# Redesigning a minibinder for a Sushi domain of rat MASP-2

The target is a Sushi domain of mannan-binding lectin serine protease 2 (MASP-2) from Rattus norvegicus.

Target sequence: QPCPDPTAPPNGHISPVQATYVLKDSFSVFCKTGFELLQGSVPLKSFTAVCQKDGSWDRPIPECSI

Starting binder sequence: SLETLAFFESLFGPIDEAFFFEKDGKNYIVAFEDKDGNILEINLTKGDKWTVEVNSKSSKLTDKDLEKIRKYALENPDKVIELGRELAAQ

Structure prediction before any mutation:
Amino acid sequence: QPCPDPTAPPNGHISPVQATYVLKDSFSVFCKTGFELLQGSVPLKSFTAVCQKDGSWDRPIPECSI
Amino acid sequence: SLETLAFFESLFGPIDEAFFFEKDGKNYIVAFEDKDGNILEINLTKGDKWTVEVNSKSSKLTDKDLEKIRKYALENPDKVIELGRELAAQ
Repeated sequence: QPCPDPTAPPNGHISPVQATYVLKDSFSVFCKTGFELLQGSVPLKSFTAVCQKDGSWDRPIPECSI
Repeated sequence: SLETLAFFESLFGPIDEAFFFEKDGKNYIVAFEDKDGNILEINLTKGDKWTVEVNSKSSKLTDKDLEKIRKYALENPDKVIELGRELAAQ
């Protein structure tokens, strides 16, 4: 079960860029210079999500905020 | 450099936004995005020799275009890195 294509947050980039993400594939989110990763109100130093067996990502995409 | 920018825009078209990331002085991600949301990503890794992985989310670039980009980045890693750094800064 492939995972849905992750959508980059505004001012962010999803890497690696792939046509399809399948079980155990991962992606990270990188923010444009001057923006920081936030999940809810919590700053993150880094973010990685992993595609699960049921075709869902194991965590939600964070935001890139000033 | 203007030469490097011209190369990428001749294949990808006008670059609207750029992203640049460096890890440990060895791993670099340079990504270009156009106004329609097409993406070109270049991963450069410095080792005994440079290695380059090119990914795209777009119908604009053929496999031949991606190979031209990979070869250019292998031959000119510092130029690609510097362009990415410059464009991503503004």

Every structure and every change in binding described here is a computed prediction, and none has been measured.

Round 1. The starting design is the first template, meaning the best design so far, against which each replacement is judged. F19S replaces a phenylalanine on the binder's first strand that lies against target residues N11, G12, H13 and K32. Introduced into the binder, it compromises the predicted affinity. Serine makes no lasting contact, and binder A31 and E41 stop packing against target H13, although binder I39 now reaches target V17. The small side chain probably cannot cover the surface that the ring did. F19 stays.

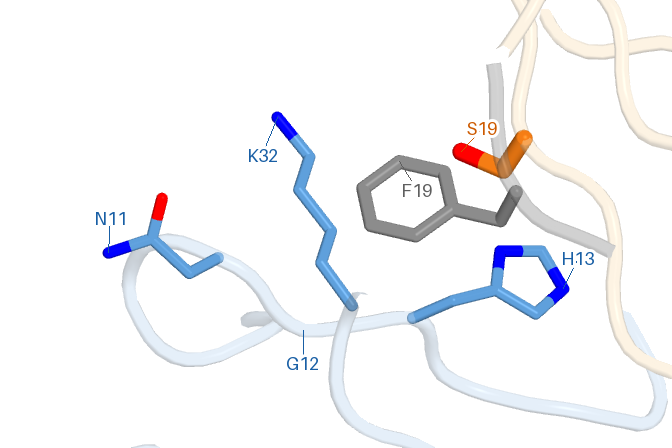
F19S beside target N11, G12, H13 and K32, with the old side chain in gray, the new one in orange and the target's residues in blue. Each close-up shows one of several predicted models, with close polar atoms joined by dashes; the text goes by what most predictions agree on, which may be fewer bonds.

Round 2. K23E reverses the charge of a first-strand lysine that has no stable contact with the target. Predicted binding, given this replacement, stays about level. The glutamate finds no partner on the target either, which may be why it matters little here. The template keeps K23.

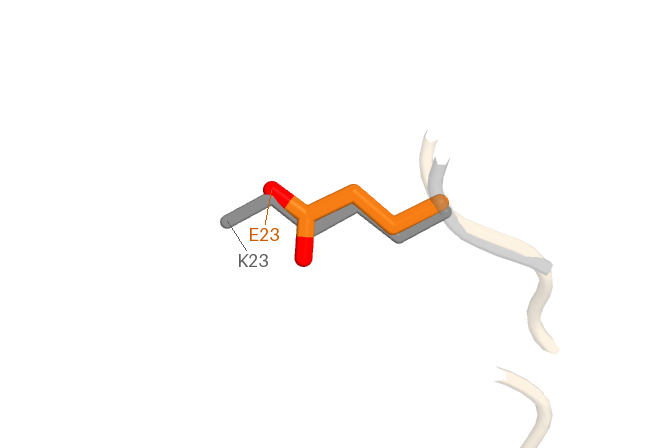
K23E, with no target residue close enough to be drawn.

Round 3. F21I puts a branched aliphatic side chain in place of a first-strand ring that rests on target F30 and C31. If the binder is given F21I, it is expected to bind much as before. Isoleucine still touches F30 but not C31, and binder I29 loses its own contact with F30. In this template, the remaining hydrophobic contact seems to be enough. The replacement is not kept.

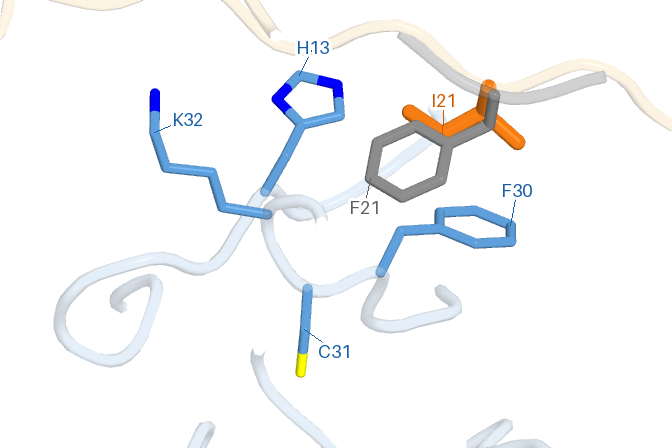
F21I with target H13, F30, C31 and K32.

Round 4. Consider N55V, at a fourth-strand asparagine that sits against target V17. It worsens modelled binding, and the binder can no longer be placed on the target with confidence. Two valines might seem a natural match, but the asparagine's shape or polar amide may matter more than added hydrophobicity. Without a reliable structure, that remains a guess. N55 stays.

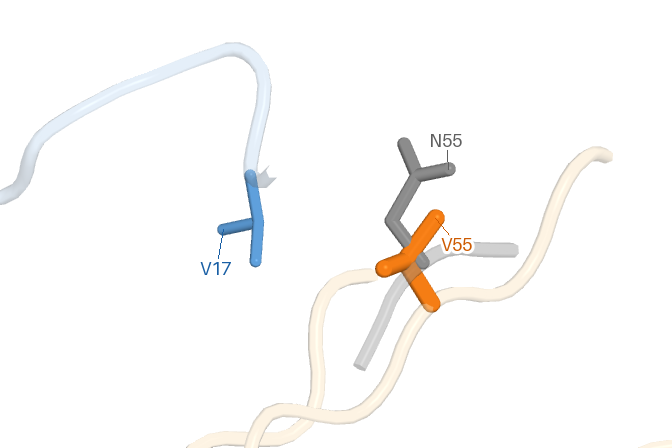
N55V next to target V17.

Round 5. I29H changes a second-strand isoleucine that leans on target F30. When it is introduced, the predicted complex is far weaker. No dependable binding arrangement emerges, so new contacts cannot be read. A flat, polar imidazole is plausibly a poor substitute for a branched hydrocarbon beside the target's phenyl ring. The template keeps I29.

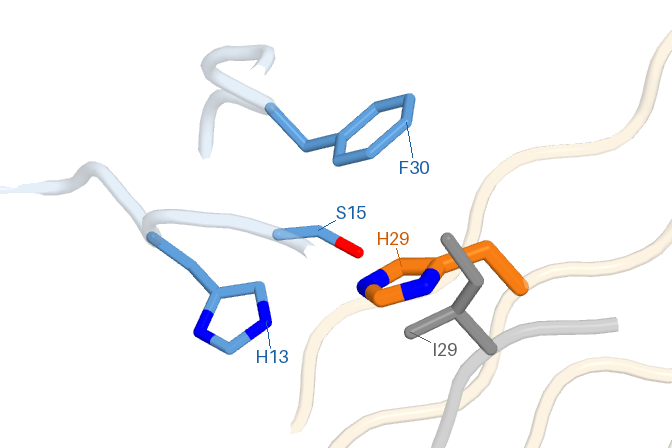
I29H with target H13, S15 and F30.

Round 6. F19Y adds a hydroxyl to the binder ring that touches target N11, G12, H13 and K32. In the binder, it gives a lower computed affinity. Tyrosine holds on to G12, H13 and K32 but loses N11, and binder E41 no longer packs against H13. Being aromatic is apparently not enough, and the site may have trouble accommodating a polar tip. F19 remains.

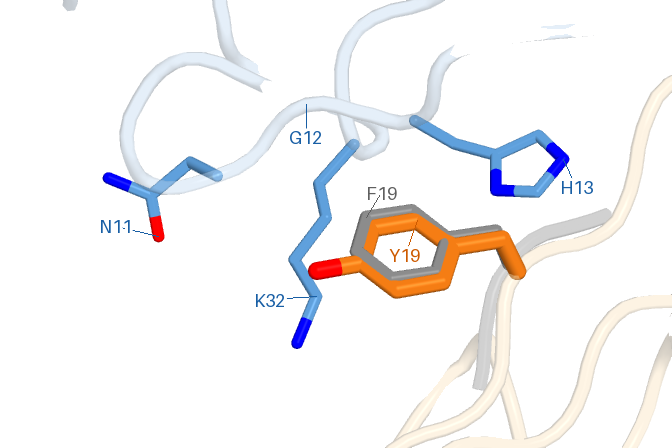
F19Y among target N11, G12, H13 and K32.

Round 7. I29Q places a flexible amide where the binder's isoleucine meets target F30. With this replacement, predicted binding drops steeply. As with histidine, the binder's position on the target becomes uncertain. Two differently shaped polar residues fare alike, suggesting that this position needs a nonpolar side chain, whether to meet F30 or to support the binder's own sheet. I29 stays.

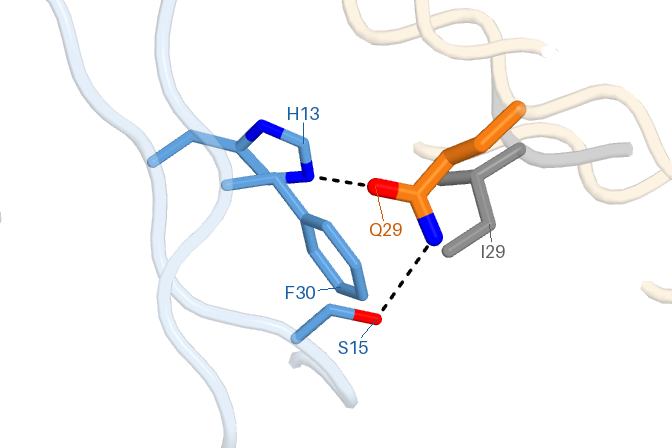
I29Q with target H13, S15 and F30.

Round 8. I39E replaces a third-strand isoleucine that only grazes target H13 and V17. Given I39E, the binder is predicted to bind slightly better. Glutamate packs against V17, while packing is lost between binder F19 and target N11, and between binder E41 and target H13. The longer side chain probably lets its methylene groups reach the valine while its charge stays in water. I39E joins the template.

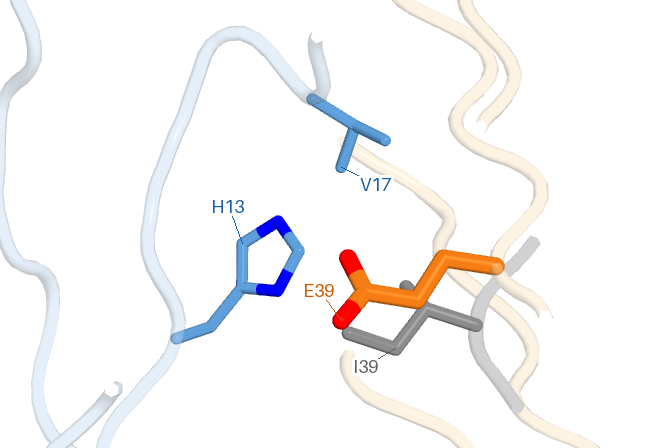
I39E beside target H13 and V17.

Round 9. Consider F19T, which replaces the binder ring now lying on target G12, H13 and K32. It is predicted to worsen binding. Threonine touches only H13, binder E17 loses its salt bridge to target K32, and binder F21 comes away from target H13 and C31. Threonine generally suits a strand, but like serine it seems too small and polar for this patch. The template is unchanged.

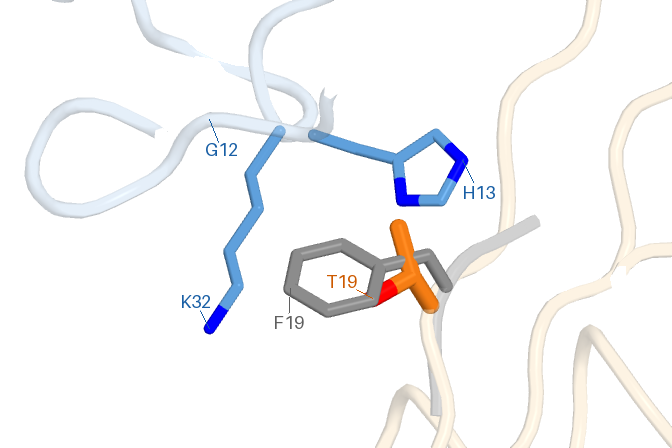
F19T with target G12, H13 and K32.

Round 10. K23E is tried on the template carrying E39, where the binder's lysine still makes no lasting target contact. When it is introduced, the modelled complex is tighter. E23 does not engage the target either, but binder F19 gains contacts with target F30 and C31. Meanwhile binder F21 leaves target H13 and C31, and the salt bridge from binder E17 to target K32 disappears. Longer-range electrostatics or a small shift in docking might be responsible, and the contrast with round 2 suggests that the effect depends on the template. K23E is carried forward.

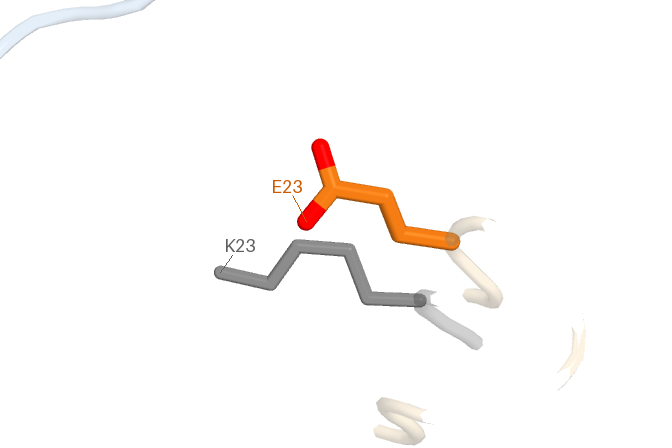
K23E, with no target residue near enough to appear.

Round 11. F21M puts a flexible thioether in place of the binder ring, whose only target partner is now F30. Introduced into the binder, it reduces the expected affinity. Methionine also touches F30, so the contacts alone do not explain the loss. One possibility is that a floppy chain pays a higher cost to settle into place. The template keeps F21.

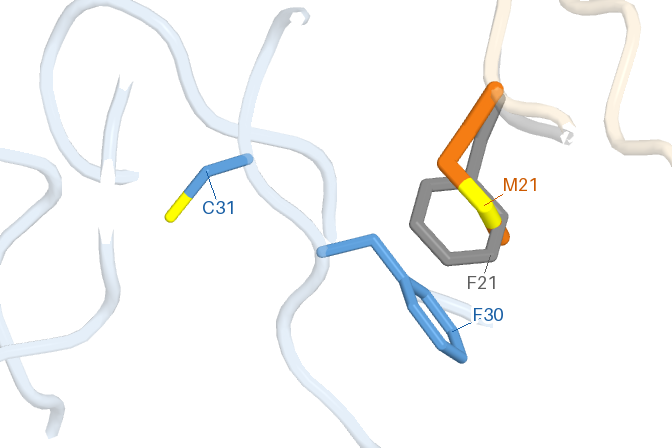
F21M beside target F30 and C31.

Round 12. S56P changes a fourth-strand serine that just brushes target V17 and A19. Computed binding, given the proline, holds roughly steady. The new residue skims the same two partners. Proline often disrupts strands, but this marginal position appears to tolerate its restricted backbone. It is not adopted.

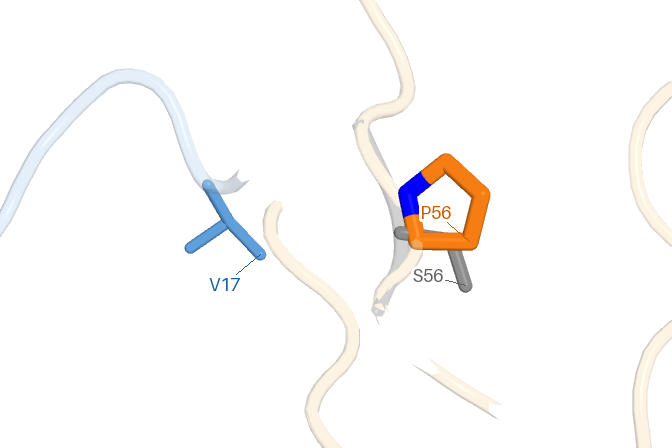
S56P near target V17.

Round 13. F21L exchanges the binder ring on target F30 for leucine. If the binder is given F21L, it is expected to bind far worse. Leucine still meets F30, but its neighbors rearrange. Binder F19 trades target F30 and C31 for N11 and G12, binder A31 picks up target H13, and binder E39 loses target V17. Since isoleucine is tolerated in round 3, on an earlier template, the likely issue is exact shape and context more than hydrophobicity. F21 stays.

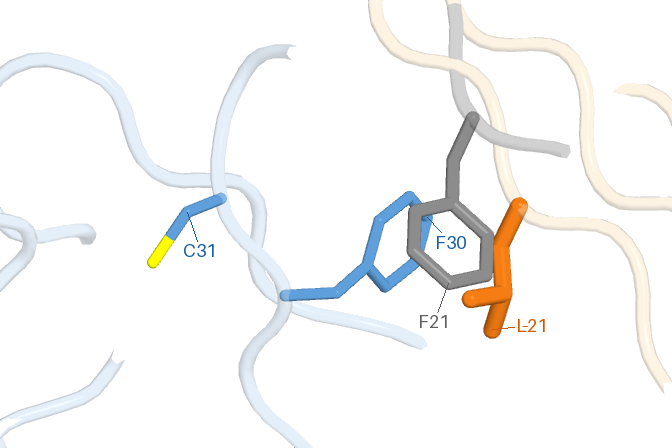
F21L beside target F30 and C31.

Round 14. Consider E39V, which shortens the binder side chain lying against target V17 and removes its charge. It greatly worsens predicted binding. Valine scarcely reaches target H13 and V17, binder F19 again moves from target F30 and C31 to N11 and G12, and binder E41 stops packing against target S15. The salt bridge between binder E17 and target K32 returns without making up the loss. Like the original isoleucine, valine branches close to the backbone and may lack the reach this position needs. E39 remains.

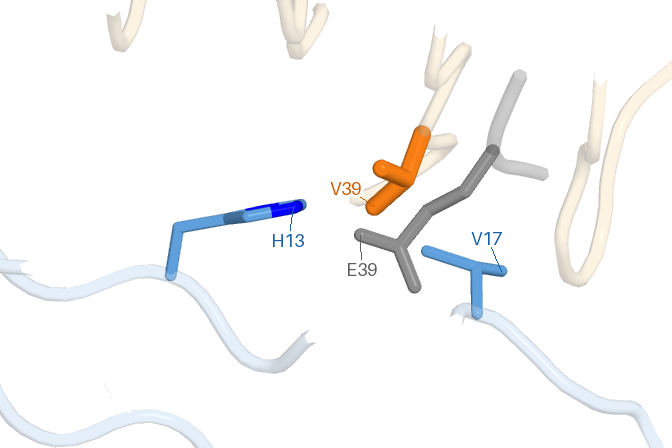
E39V with target H13 and V17.

Round 15. D48K reverses the charge of a binder loop residue with no persistent target contact. When it is introduced, the computed complex is weaker. Lysine makes no lasting contact either, and binder E41 loses its packing against target S15. The contacts offer little explanation, though an indirect effect on the loop or on overall charge is possible. D48 stays.

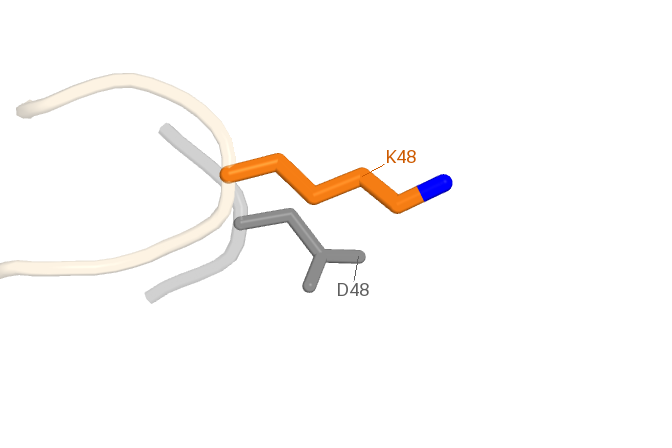
D48K, with no target residue close enough to be shown.

Round 16. E39W puts a bulky indole where the binder's glutamate meets target V17. In the binder, it leaves the predicted affinity about the same. Tryptophan lies against both H13 and V17 of the target, and binder N55 gains target P16. Glutamate and tryptophan both reach V17, whereas isoleucine and valine hardly do, so length seems to count for more than charge. The template keeps E39.

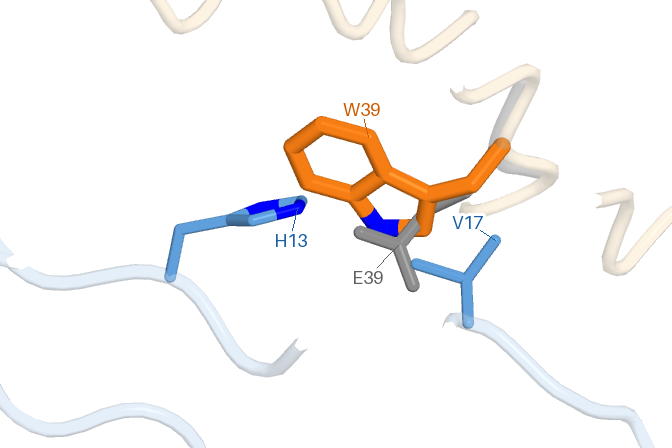
E39W with target H13 and V17.

Round 17. F21Y adds a hydroxyl to the binder ring that rests on target F30. Modelled binding, given this replacement, rises slightly. Tyrosine keeps the F30 contact and gains no new partner, so the contacts do not account for the improvement. It presumably preserves the ring's fit, which methionine and leucine cannot copy, with room to spare for the hydroxyl. F21Y joins the template.

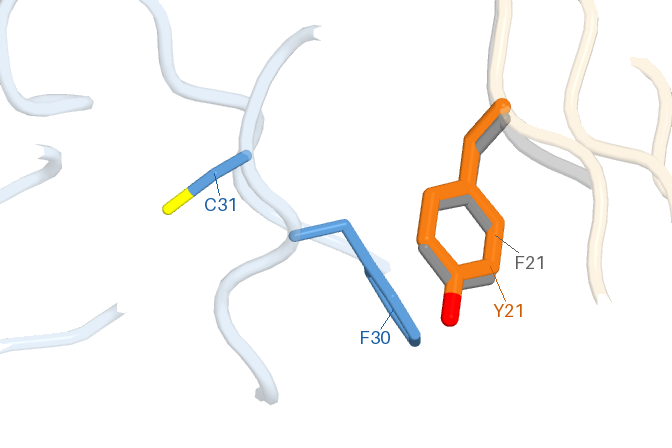
F21Y beside target F30 and C31.

Round 18. N55M replaces the binder's asparagine against target V17 with a longer, nonpolar chain. Given N55M, the binder is predicted to bind worse. Methionine touches target P16 as well as V17, yet the wider contact does not pay. Together with N55V, this hints that a compact polar residue suits the position, perhaps because it is partly exposed to water. N55 stays.

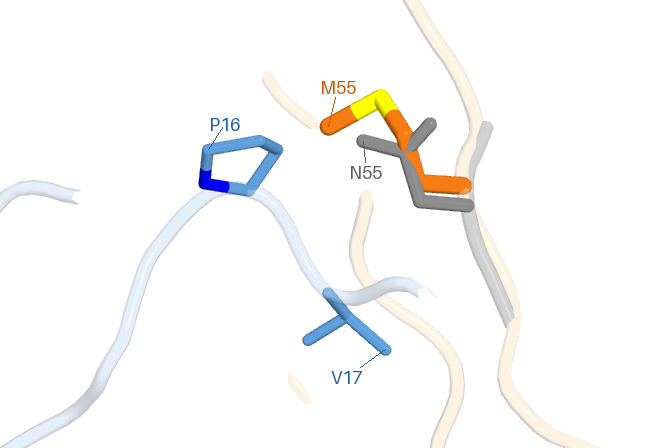
N55M next to target P16 and V17.

Round 19. Consider N43T, at a third-strand asparagine in only glancing contact with target S15. It leaves expected binding essentially alone. Threonine has no stable target contact, binder E41 gains packing against target H13, and binder K57 loses it against target A19. The position seems too peripheral for this change to matter much, and the template keeps N43.

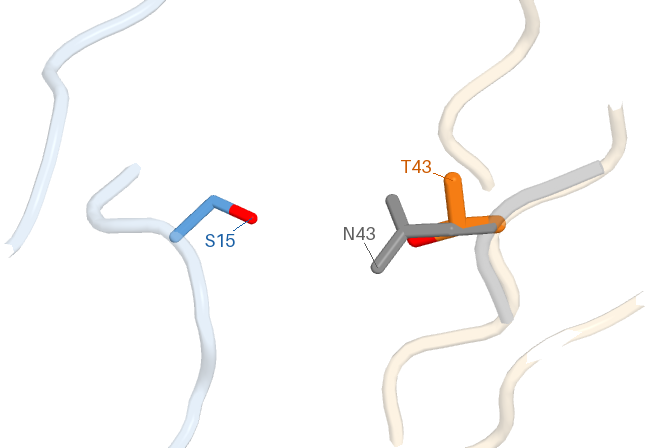
N43T near target S15.

The best design overall is the template from round 17, which carries F21Y/K23E/I39E. It is predicted to bind far better than the starting design, and its interface is modelled with confidence.

Final binder sequence: SLETLAFFESLFGPIDEAFFYEEDGKNYIVAFEDKDGNELEINLTKGDKWTVEVNSKSSKLTDKDLEKIRKYALENPDKVIELGRELAAQ

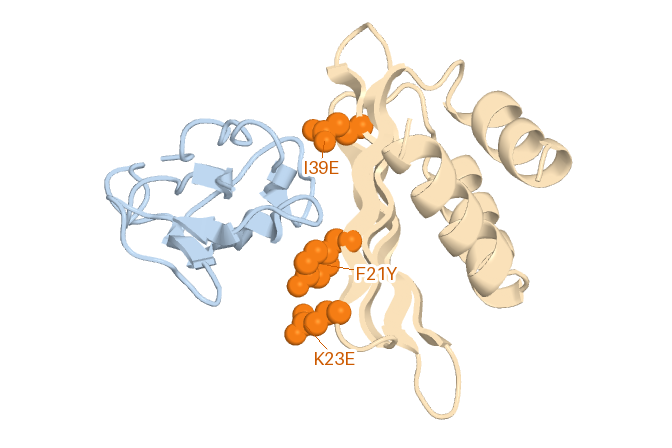
The whole final complex, with the target in pale blue, the binder in pale orange and the side chains changed by F21Y/K23E/I39E as orange spheres.

For this target, the predictions favor a sheet that brings a hydrophobic cluster to target F30. Binder position 19 does best as phenylalanine, spanning target H13, F30, C31 and K32, with serine, threonine and even tyrosine all worse. Binder position 21 favors tyrosine, closely followed by phenylalanine. Isoleucine is tolerated there in the starting design, but methionine and especially leucine cost predicted affinity in a later one. Binder position 29 favors its isoleucine, and polar histidine or glutamine brings a large predicted loss.

Around target V17, the predictions favor mostly polar side chains. Binder position 39 does best with enough reach to meet the valine, as glutamate and tryptophan have, and position 55 prefers asparagine to valine or methionine. Binder E41 hydrogen-bonds to target H13, S15 and the backbone of V17, and binder K57 forms a salt bridge with target D5, though neither is tested by replacement. Away from the contact surface, acidic residues are favored over lysine at binder positions 23 and 48, at least once E39 is present. The habit to avoid is adding hydrophobic bulk just to touch more of the target, since the extra contacts of binder W39 and M55 bring no predicted gain.